# Designing an antibody against the tail of ThiS

An isoleucine stands out among the small alanines and glycines of the C-terminal tail of ThiS, a sulfur carrier protein from Gammaproteobacteria. The binder, an antibody Fv, is modelled against this tail and the neighbouring surface. All structures and verdicts on binding here come from computation, with nothing measured.

Target sequence: MQIMVNESPVSAESPITLSALLQQLNQSTMGMAVAVNQEICPKSQWDSHLLQNGDVVLLFQAIAGG

Starting antibody: VH: EVQLLESGGGLVQPGGSLRLSCAASGFTFDDYAMTWVRQAPGKGLEWVSSINSKDGSTYYADSVKGRFTISRDNSKNTLYLQMNSLRAEDTAVYYCAKIEYDDSVGDWFDLWGRGTLVTVSS VL: DIQMTQSPSSLSASVGDRVTITCRASQSVIKVLNWYQQKPGKAPKLLIYAADKLQSGVPSRFSGSGSGTDFTLTISSLQPEDFATYYCQQTLMTPLTFGQGTKLEIK

The two are predicted to dock like this:
């Protein structure tokens, strides 16, 4: 399946959690926040949030996050 | 009472340096990210710099990168802004603010200091 | 960088009026949008965070709405103490950016 991450297409196995996608991308999670389809996904949900084909993921720096 | 109090502003020549302080009281300073925001006379608000409370990461506006350094001393409940190589366009009131955060809604600045005036003039 | 554009830049209104101020982002900020009030010679004061959440201690005549790129601050019945400059702010990504401000004046 294909996920858009910061406007770039990423191929991923189905199913995949948000945390597994971030690991596949070799992304540091320190200070990172995530939105899926225009909705912020709290860090407590990353391990359980299942992504779907065509999902739009935005990774951004949360200044007070961590 | 909960407050932020800036100090260290003043008149300085171009190329000079100043260090601003922001003293915090009435809340657990260590738990909160902090920020500097400036306002040139008669102008709007401009974000300058922020510092995270957990990992100490720092963030800067492009206009101040390489010239300004944000820091904090948690033992003194104080935020700092070291300003080097000052320019006329750095003339502004400098505010410190406390950053509140929620991982489902983001960041906002819920407590502001009174500001301290920095004037960079020949 | 995300630019925030406020409309109008200034307006005149009378006590009791319903006032709306808009803020447009150059790209989506989701709901990571805050509103501040600033009176002359004073620090800004937070009114609304996360587009539509009222800060503690702020009168209920203030409300916010919107998501994505278009946001509105509304004052349902203008009071004498509401004459000020209002700023929107996005905090989705650095650089954190404010709108240019909307000055609300006595008619």
């Amino acid at each position: 399946m294909q996920i858009m991450v910061n406007e770039s297409p990423v191929s991923a196995e189905s199913p995949i959690t948000l945390s597994a996608l971030l690991q596949q991308l070799n992304q540091s999670t320190m200070g990172m926040a995530v939105a899926v389809n225009q909705e912020i996904c709290p860090k407590s949900q990353w391990d359980s949030h299942l992504l779907q084909n065509g999902d739009v993921v935005l990774l951004f720096q949360a200044i007070a996050g961590g | 009472e909960v407050q932020l109090l800036e100090s260290g502003g003043g008149l300085v020549q171009p190329g000079g340096s100043l260090r601003l302080s922001c003293a915090a009281s009435g809340f657990t300073f260590d738990d909160y990210a902090m920020t500097w925001v400036r306002q040139a006379p008669g102008k709007g608000l401009e974000w300058v710099s922020s510092i995270n409370s957990k990992d100490g990461s720092t963030y800067y506006a492009d206009s101040v990168k390489g010239r300004f350094t944000i820091s904090r001393d948690n033992s003194k409940n104080t935020l700092y802004l070291q300003m080097n190589s000052l320019r006329a366009e750095d003339t502004a009131v400098y505010y410190c603010a406390k950053i509140e955060y929620d991982d489902s809604v983001g960041d906002w600045f819920d407590l502001w200091g009174r500001g301290t005036l920095v004037t960079v003039s020949s | 960088d995300i630019q925030m554009t406020q409309s109008p830049s200034s307006l005149s209104a009378s006590v009791g009026d319903r006032v709306t101020i808009t803020c447009r982002a150059s790209q989506s900020v989701i709901k990571v949008l805050n509103w501040y009030q600033q009176k002359p010679g004073k620090a800004p004061k937070l009114l609304i965070y996360a587009a539509d959440k009222l800060q503690s201690g702020v009168p209920s005549r203030f409300s916010g709405s919107g998501s994505g790129t278009d946001f509105t601050l509304t004052i349902s019945s203008l009071q004498p103490e509401d004459f000020a400059t209002y700023y929107c702010q996005q905090t989705l990504m650095t650089p954190l950016t404010f709108g240019q401000g909307t000055k609300l004046e006595i008619k």

Antibody residues are marked HC (heavy chain) or LC (light chain) and numbered sequentially along each chain; unmarked residues belong to ThiS. Initially, the HC loops meet the tail, A62 to G66, and P42. The LC reaches Q38, I40 and F60, and both chains surround the isoleucine, I63. Each mutant is compared with the template, meaning the best design so far.

## 1. HC position 54

The substitution is K to E at position 54 in CDR-H2, where HC K54 rests against the terminal G66. The mutant matches the template in silico and is not kept. Glutamate still lies against G66, so this contact seems indifferent to the sign of the charge.

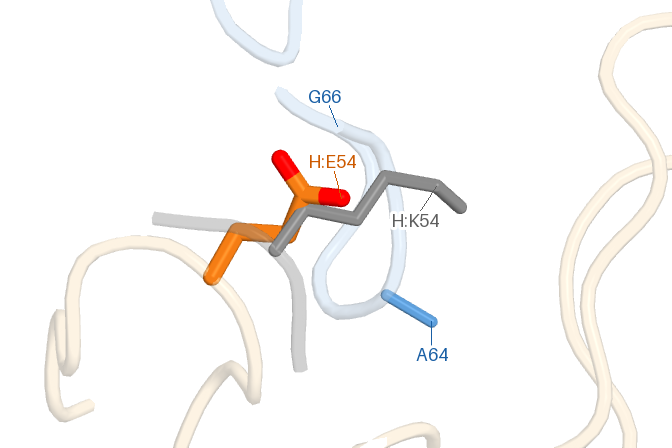
HC K to E at position 54 beside A64 and G66, with the old side chain gray, the new one orange and target residues blue. In every panel, a dashed line is a polar contact in that particular model; the text goes by what most predictions agree on, which may be fewer bonds.

## 2. HC position 55

Next comes D to N at position 55, where HC D55 only grazes M30. In silico the mutant is level with the template, which stays. Asparagine is similar in size and grazes M30 too, suggesting that this peripheral position has little use for its charge.

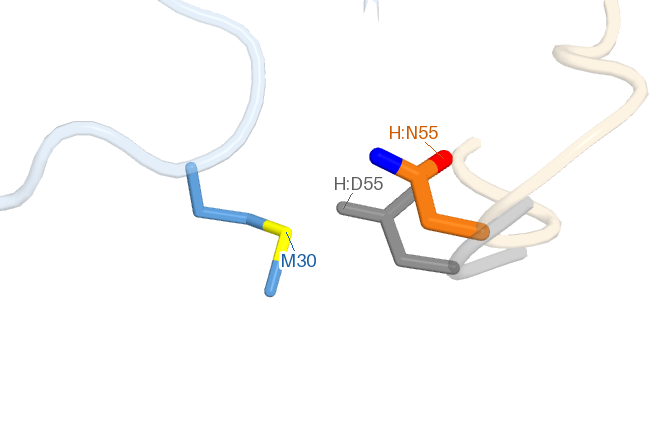
HC D to N at position 55 beside M30.

## 3. HC position 103

In CDR-H3, HC D103 sits against P42, and the substitution is D to W at position 103. This mutant underperforms in silico. Its pose is too uncertain for contacts to be assigned, though a large indole may simply fit poorly where a small acid sat.

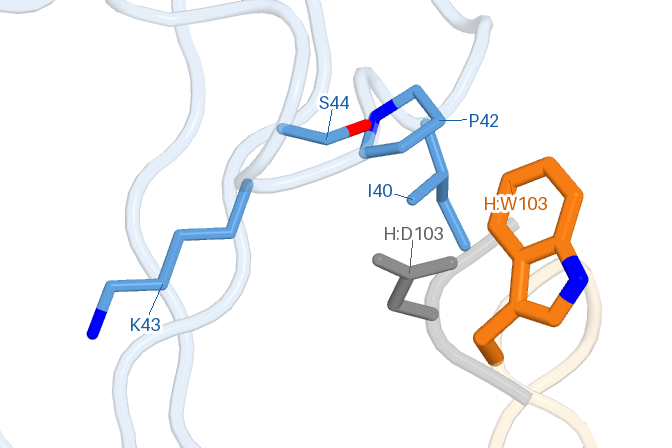
HC D to W at position 103 near I40, P42, K43 and S44.

## 4. LC position 32

LC V32 in CDR-L1 scarcely reaches I40. With V to L at position 32, the mutant outperforms the template in silico and replaces it. Leucine packs against both I40 and F60, and LC L92 gains contact with L58. The longer side chain probably fills a gap over this hydrophobic patch.

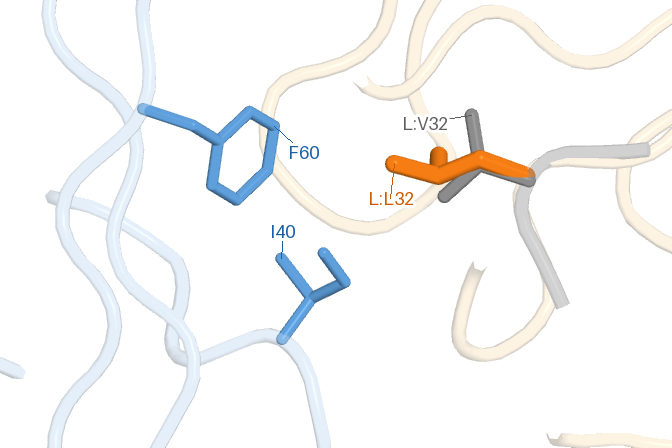
LC V to L at position 32 beside I40 and F60.

## 5. HC position 103

In the new template, HC D103 touches P42 and also hydrogen-bonds to the backbone of K43. The substitution D to F at position 103 underperforms in silico by a wide margin. Again no reliable pose emerges. K43 lies in a helix, and a carboxylate can accept a hydrogen bond from an exposed backbone NH, which neither aromatic side chain can do.

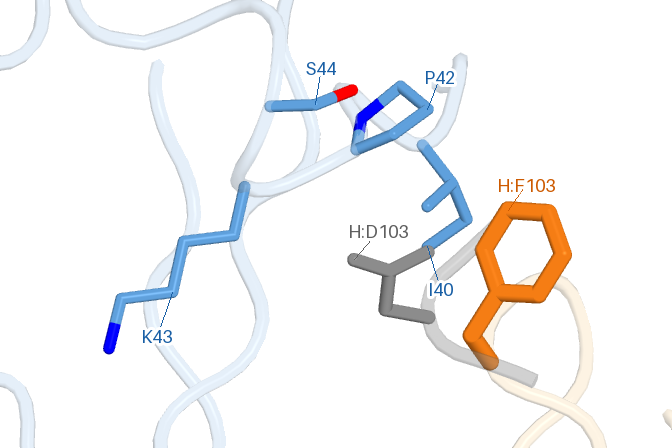
HC D to F at position 103 near I40, P42, K43 and S44.

## 6. HC position 107

HC D107 in CDR-H3 hydrogen-bonds to the backbone of I63 and A64. Changing D to N at position 107 gives a mutant that underperforms in silico. Asparagine keeps the bond to A64 but loses the one to I63. The likely reason is that one accepting oxygen has become a donor group, a poor match for successive backbone NH groups.

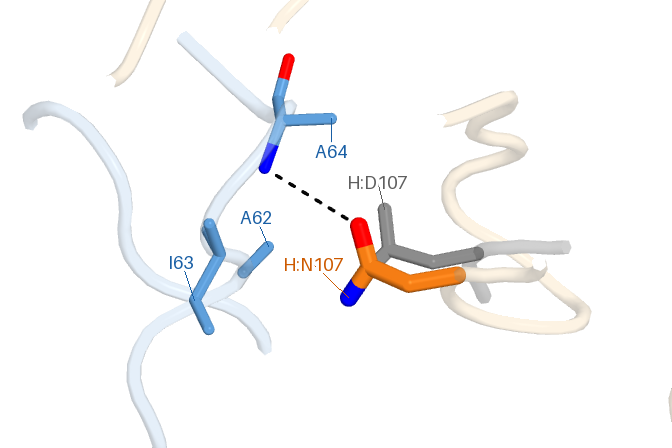
HC D to N at position 107 beside A62, I63 and A64.

## 7. HC positions 104 and 107, LC position 92

This mutant combines HC S to Y at position 104, HC D to I at position 107 and LC L to V at position 92. The original residues, respectively, touch P42, bond to the tail backbone, and cover L58 and F60. In silico, it underperforms severely.

HC Y104 keeps P42 and bonds to Q45, but HC I107 merely packs against I63, and LC V92 loses L58. The bond from HC D103 to K43 also disappears. Losing backbone hydrogen bonds is a plausible cause, although the substitutions cannot be judged separately.

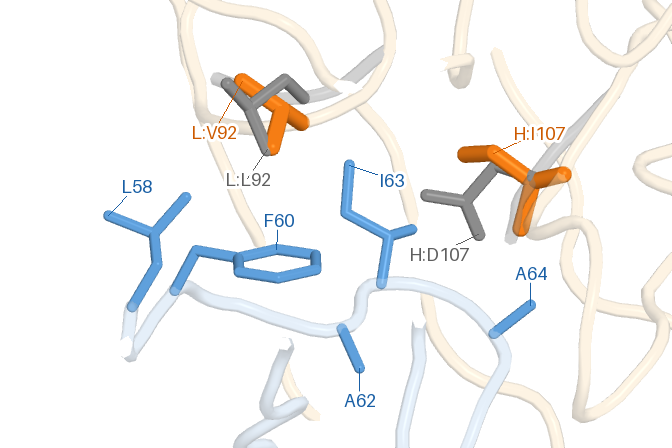
LC L to V at position 92 and HC D to I at position 107, with L58, F60, A62, I63 and A64.

## 8. LC position 92

Here the substitution is L to P at position 92 in CDR-L3, where LC L92 spans L58 and F60. The mutant underperforms the template in silico. Proline retains F60 but misses L58, while LC I30 picks up A35. Like valine, proline seems too short to cover both strand residues, and it may also constrain the loop.

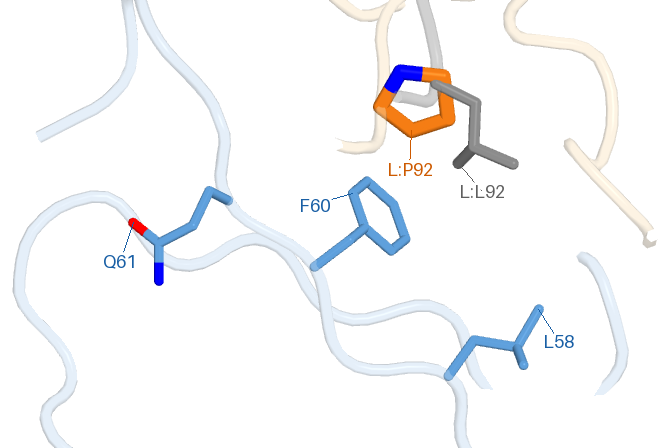
LC L to P at position 92 near L58, F60 and Q61.

## 9. LC position 30

LC I30 now lies against Q38, and the substitution is I to V at position 30. Performance in silico is essentially unchanged, so isoleucine stays. Valine holds Q38 and adds A35, a reminder that an extra contact need not improve a design.

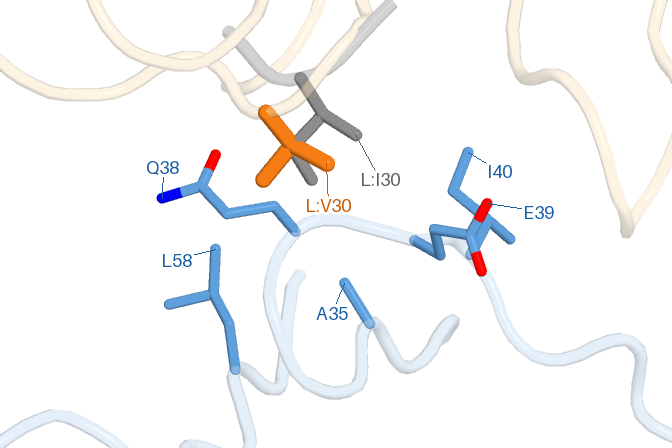
LC I to V at position 30 near A35, Q38, E39, I40 and L58.

## 10. HC positions 59 and 104, LC position 30

LC I to V at position 30 returns, with HC Y to N at position 59 and HC S to D at position 104. In the template, LC I30 touches Q38, HC S104 touches P42, and HC Y59 packs against Q61 and I63 while hydrogen-bonding to Q61. The combination underperforms in silico.

LC V30 spreads over A35 and Q38 to I40, and HC D104 keeps P42. However, HC N59 only brushes I63, and HC D103 loses both P42 and K43. Since the valine was neutral alone, suspicion falls on the HC substitutions, perhaps through the missing ring or repulsion between adjacent acids.

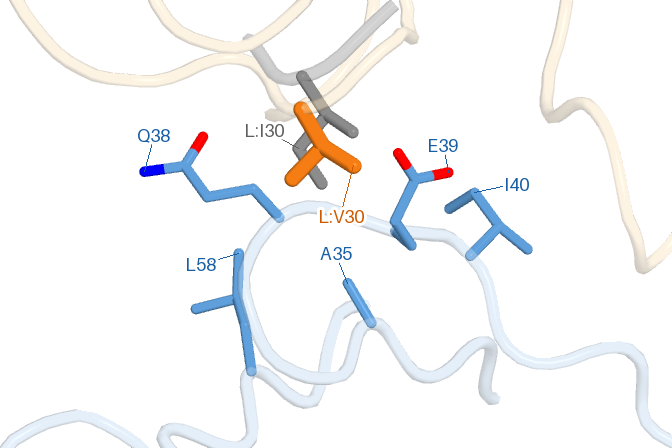
LC I to V at position 30 in this mutant, with A35, Q38, E39, I40 and L58.

## 11. HC position 104, LC positions 28 and 94

The substitutions are HC S to G at position 104, LC S to N at position 28 and LC T to G at position 94. The original residues touch P42, hydrogen-bond to Q38 and pack against I63, respectively. Together the changes underperform in silico.

Each new residue makes only glancing contact, and CDR-H2 loses ground too, including the bond from HC N52 to G65. The glycines may both remove packing and loosen their loops, but no single substitution can be blamed.

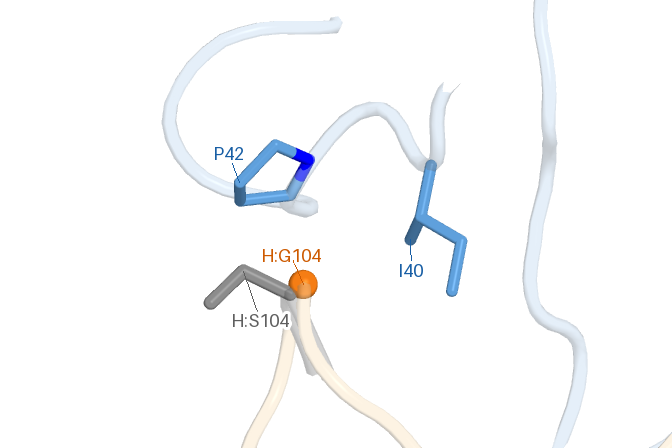
HC S to G at position 104 beside I40 and P42.

## 12. HC position 107

With HC D107 still bonded to the backbone of I63 and A64, the substitution is D to E at position 107. The mutant outperforms the template in silico and takes its place. Glutamate preserves both bonds and adds packing against A62 and I63, although HC I99 slips away from A64. The extra methylene apparently supplies contact while retaining the carboxylate that asparagine and isoleucine lack.

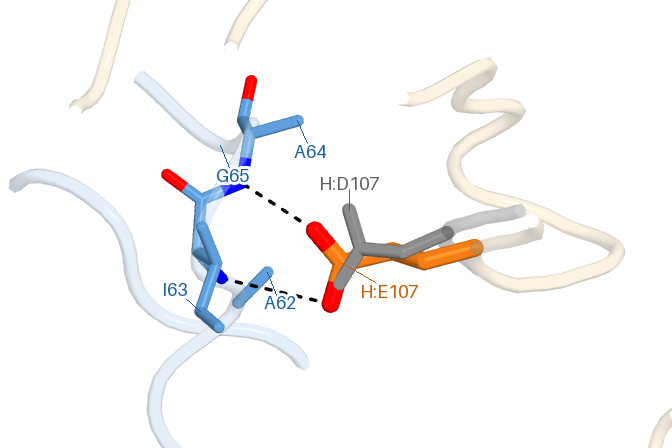
HC D to E at position 107 beside A62, I63, A64 and G65.

## 13. HC position 109, LC positions 30 and 96

This mutant carries HC F to L at position 109, LC I to L at position 30 and LC L to W at position 96. HC F109 has no persistent target contact, LC I30 touches Q38, and LC L96 touches I63. In silico the mutant outperforms the template, and all three substitutions are carried forward.

LC L30 now reaches F60 as well as Q38, LC W96 packs against I63, and HC L109 remains away from the target. Fuller hydrophobic packing could explain the gain, but the credit belongs to the set.

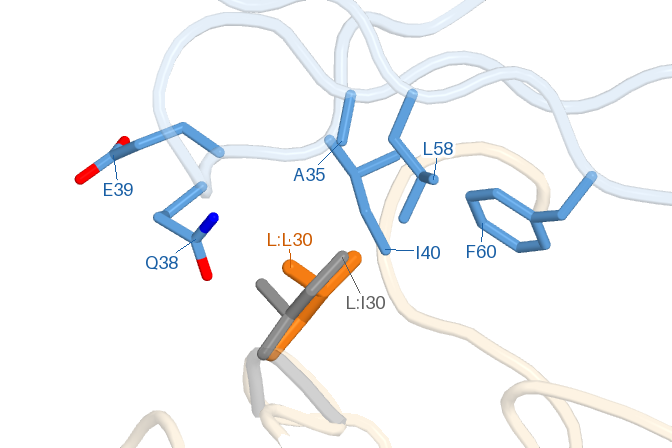
LC I to L at position 30 near A35, Q38, E39, I40, L58 and F60.

## 14. HC positions 59, 101 and 103

The HC substitutions are Y to L at position 59, Y to H at position 101 and D to V at position 103. In the template, HC Y59 touches I63, HC Y101 lies along A62, A64 and G65, and HC D103 engages P42 and K43. The result underperforms drastically in silico.

HC L59 keeps I63, but HC H101 retains only A64, and HC V103 merely skims I40 and P42, with no bond to K43. CDR-H2 also loses its contacts with G65 and G66. Weaker coverage of the tail and the missing carboxylate may both contribute.

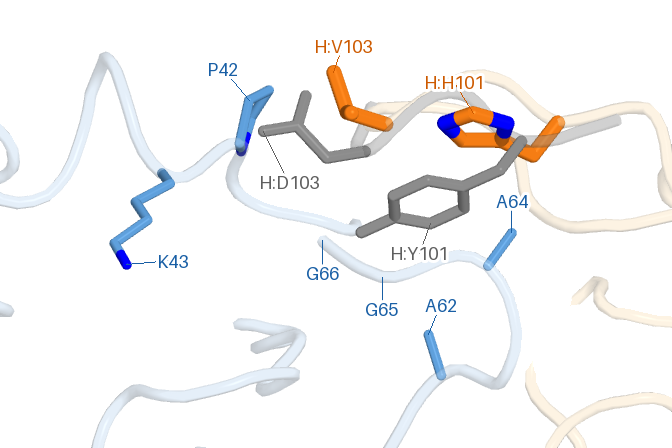
HC Y to H at position 101 and D to V at position 103, with P42, K43, A62, A64, G65 and G66.

## 15. HC positions 59, 99 and 105

Here the HC receives Y to D at position 59, I to V at position 99 and V to M at position 105. HC Y59 packs against I63, whereas HC I99 only grazes I63 and A64, and HC V105 grazes I40. This mutant greatly underperforms in silico.

Neither HC D59 nor HC M105 holds a stable contact, and HC V99 just brushes A64. Exchanging a ring for a charge beside hydrophobic I63 is a likely cost, though that substitution is never tested alone.

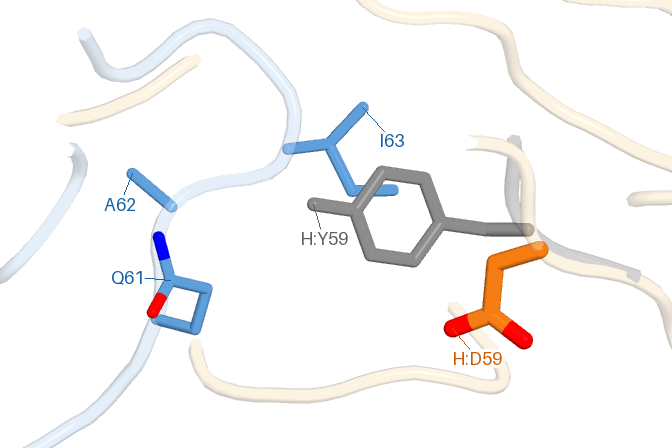
HC Y to D at position 59 near Q61, A62 and I63.

## What ThiS wants from a binder

The best design is mutant 13, which far outperforms the starting antibody in silico and has a confidently predicted interface. It carries HC E107 and L109, and LC L30, L32 and W96.

Final antibody: VH: EVQLLESGGGLVQPGGSLRLSCAASGFTFDDYAMTWVRQAPGKGLEWVSSINSKDGSTYYADSVKGRFTISRDNSKNTLYLQMNSLRAEDTAVYYCAKIEYDDSVGEWLDLWGRGTLVTVSS VL: DIQMTQSPSSLSASVGDRVTITCRASQSVLKLLNWYQQKPGKAPKLLIYAADKLQSGVPSRFSGSGSGTDFTLTISSLQPEDFATYYCQQTLMTPWTFGQGTKLEIK

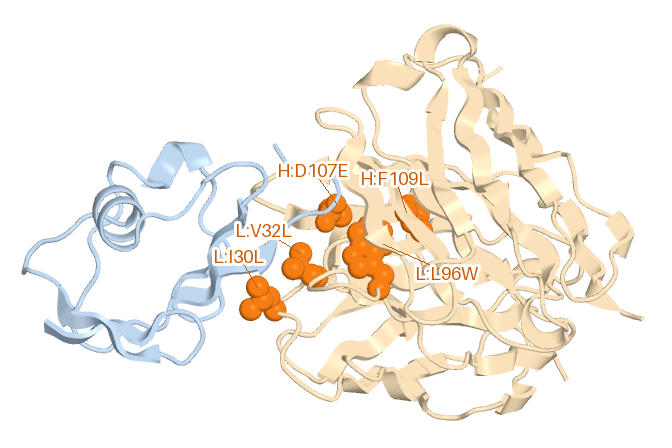
The final complex, with ThiS pale blue, the antibody pale orange and side chains that differ from the start as orange spheres.

The predictions favor carboxylates facing the target's backbone: glutamate at HC 107 for I63 and A64, and aspartate at HC 103 for K43. They also favor aliphatic side chains long enough to cover I40, L58 and F60, particularly leucine at LC 32 and LC 92.

In the best model, HC S50, HC Y59, LC T94 and LC W96 enclose I63. HC Y101 lies along the tail, HC N52 bonds to its backbone, LC L30 joins the packing on F60, and LC S28 bonds to Q38. Support for these residues is less direct, coming from modelled contacts or combined substitutions.

The predictions disfavor aromatics at HC 103, an amide at HC 107, proline at LC 92, and combinations that strip packing from the tail. The charge changes tried at HC 54 and HC 55 make little difference to predicted binding.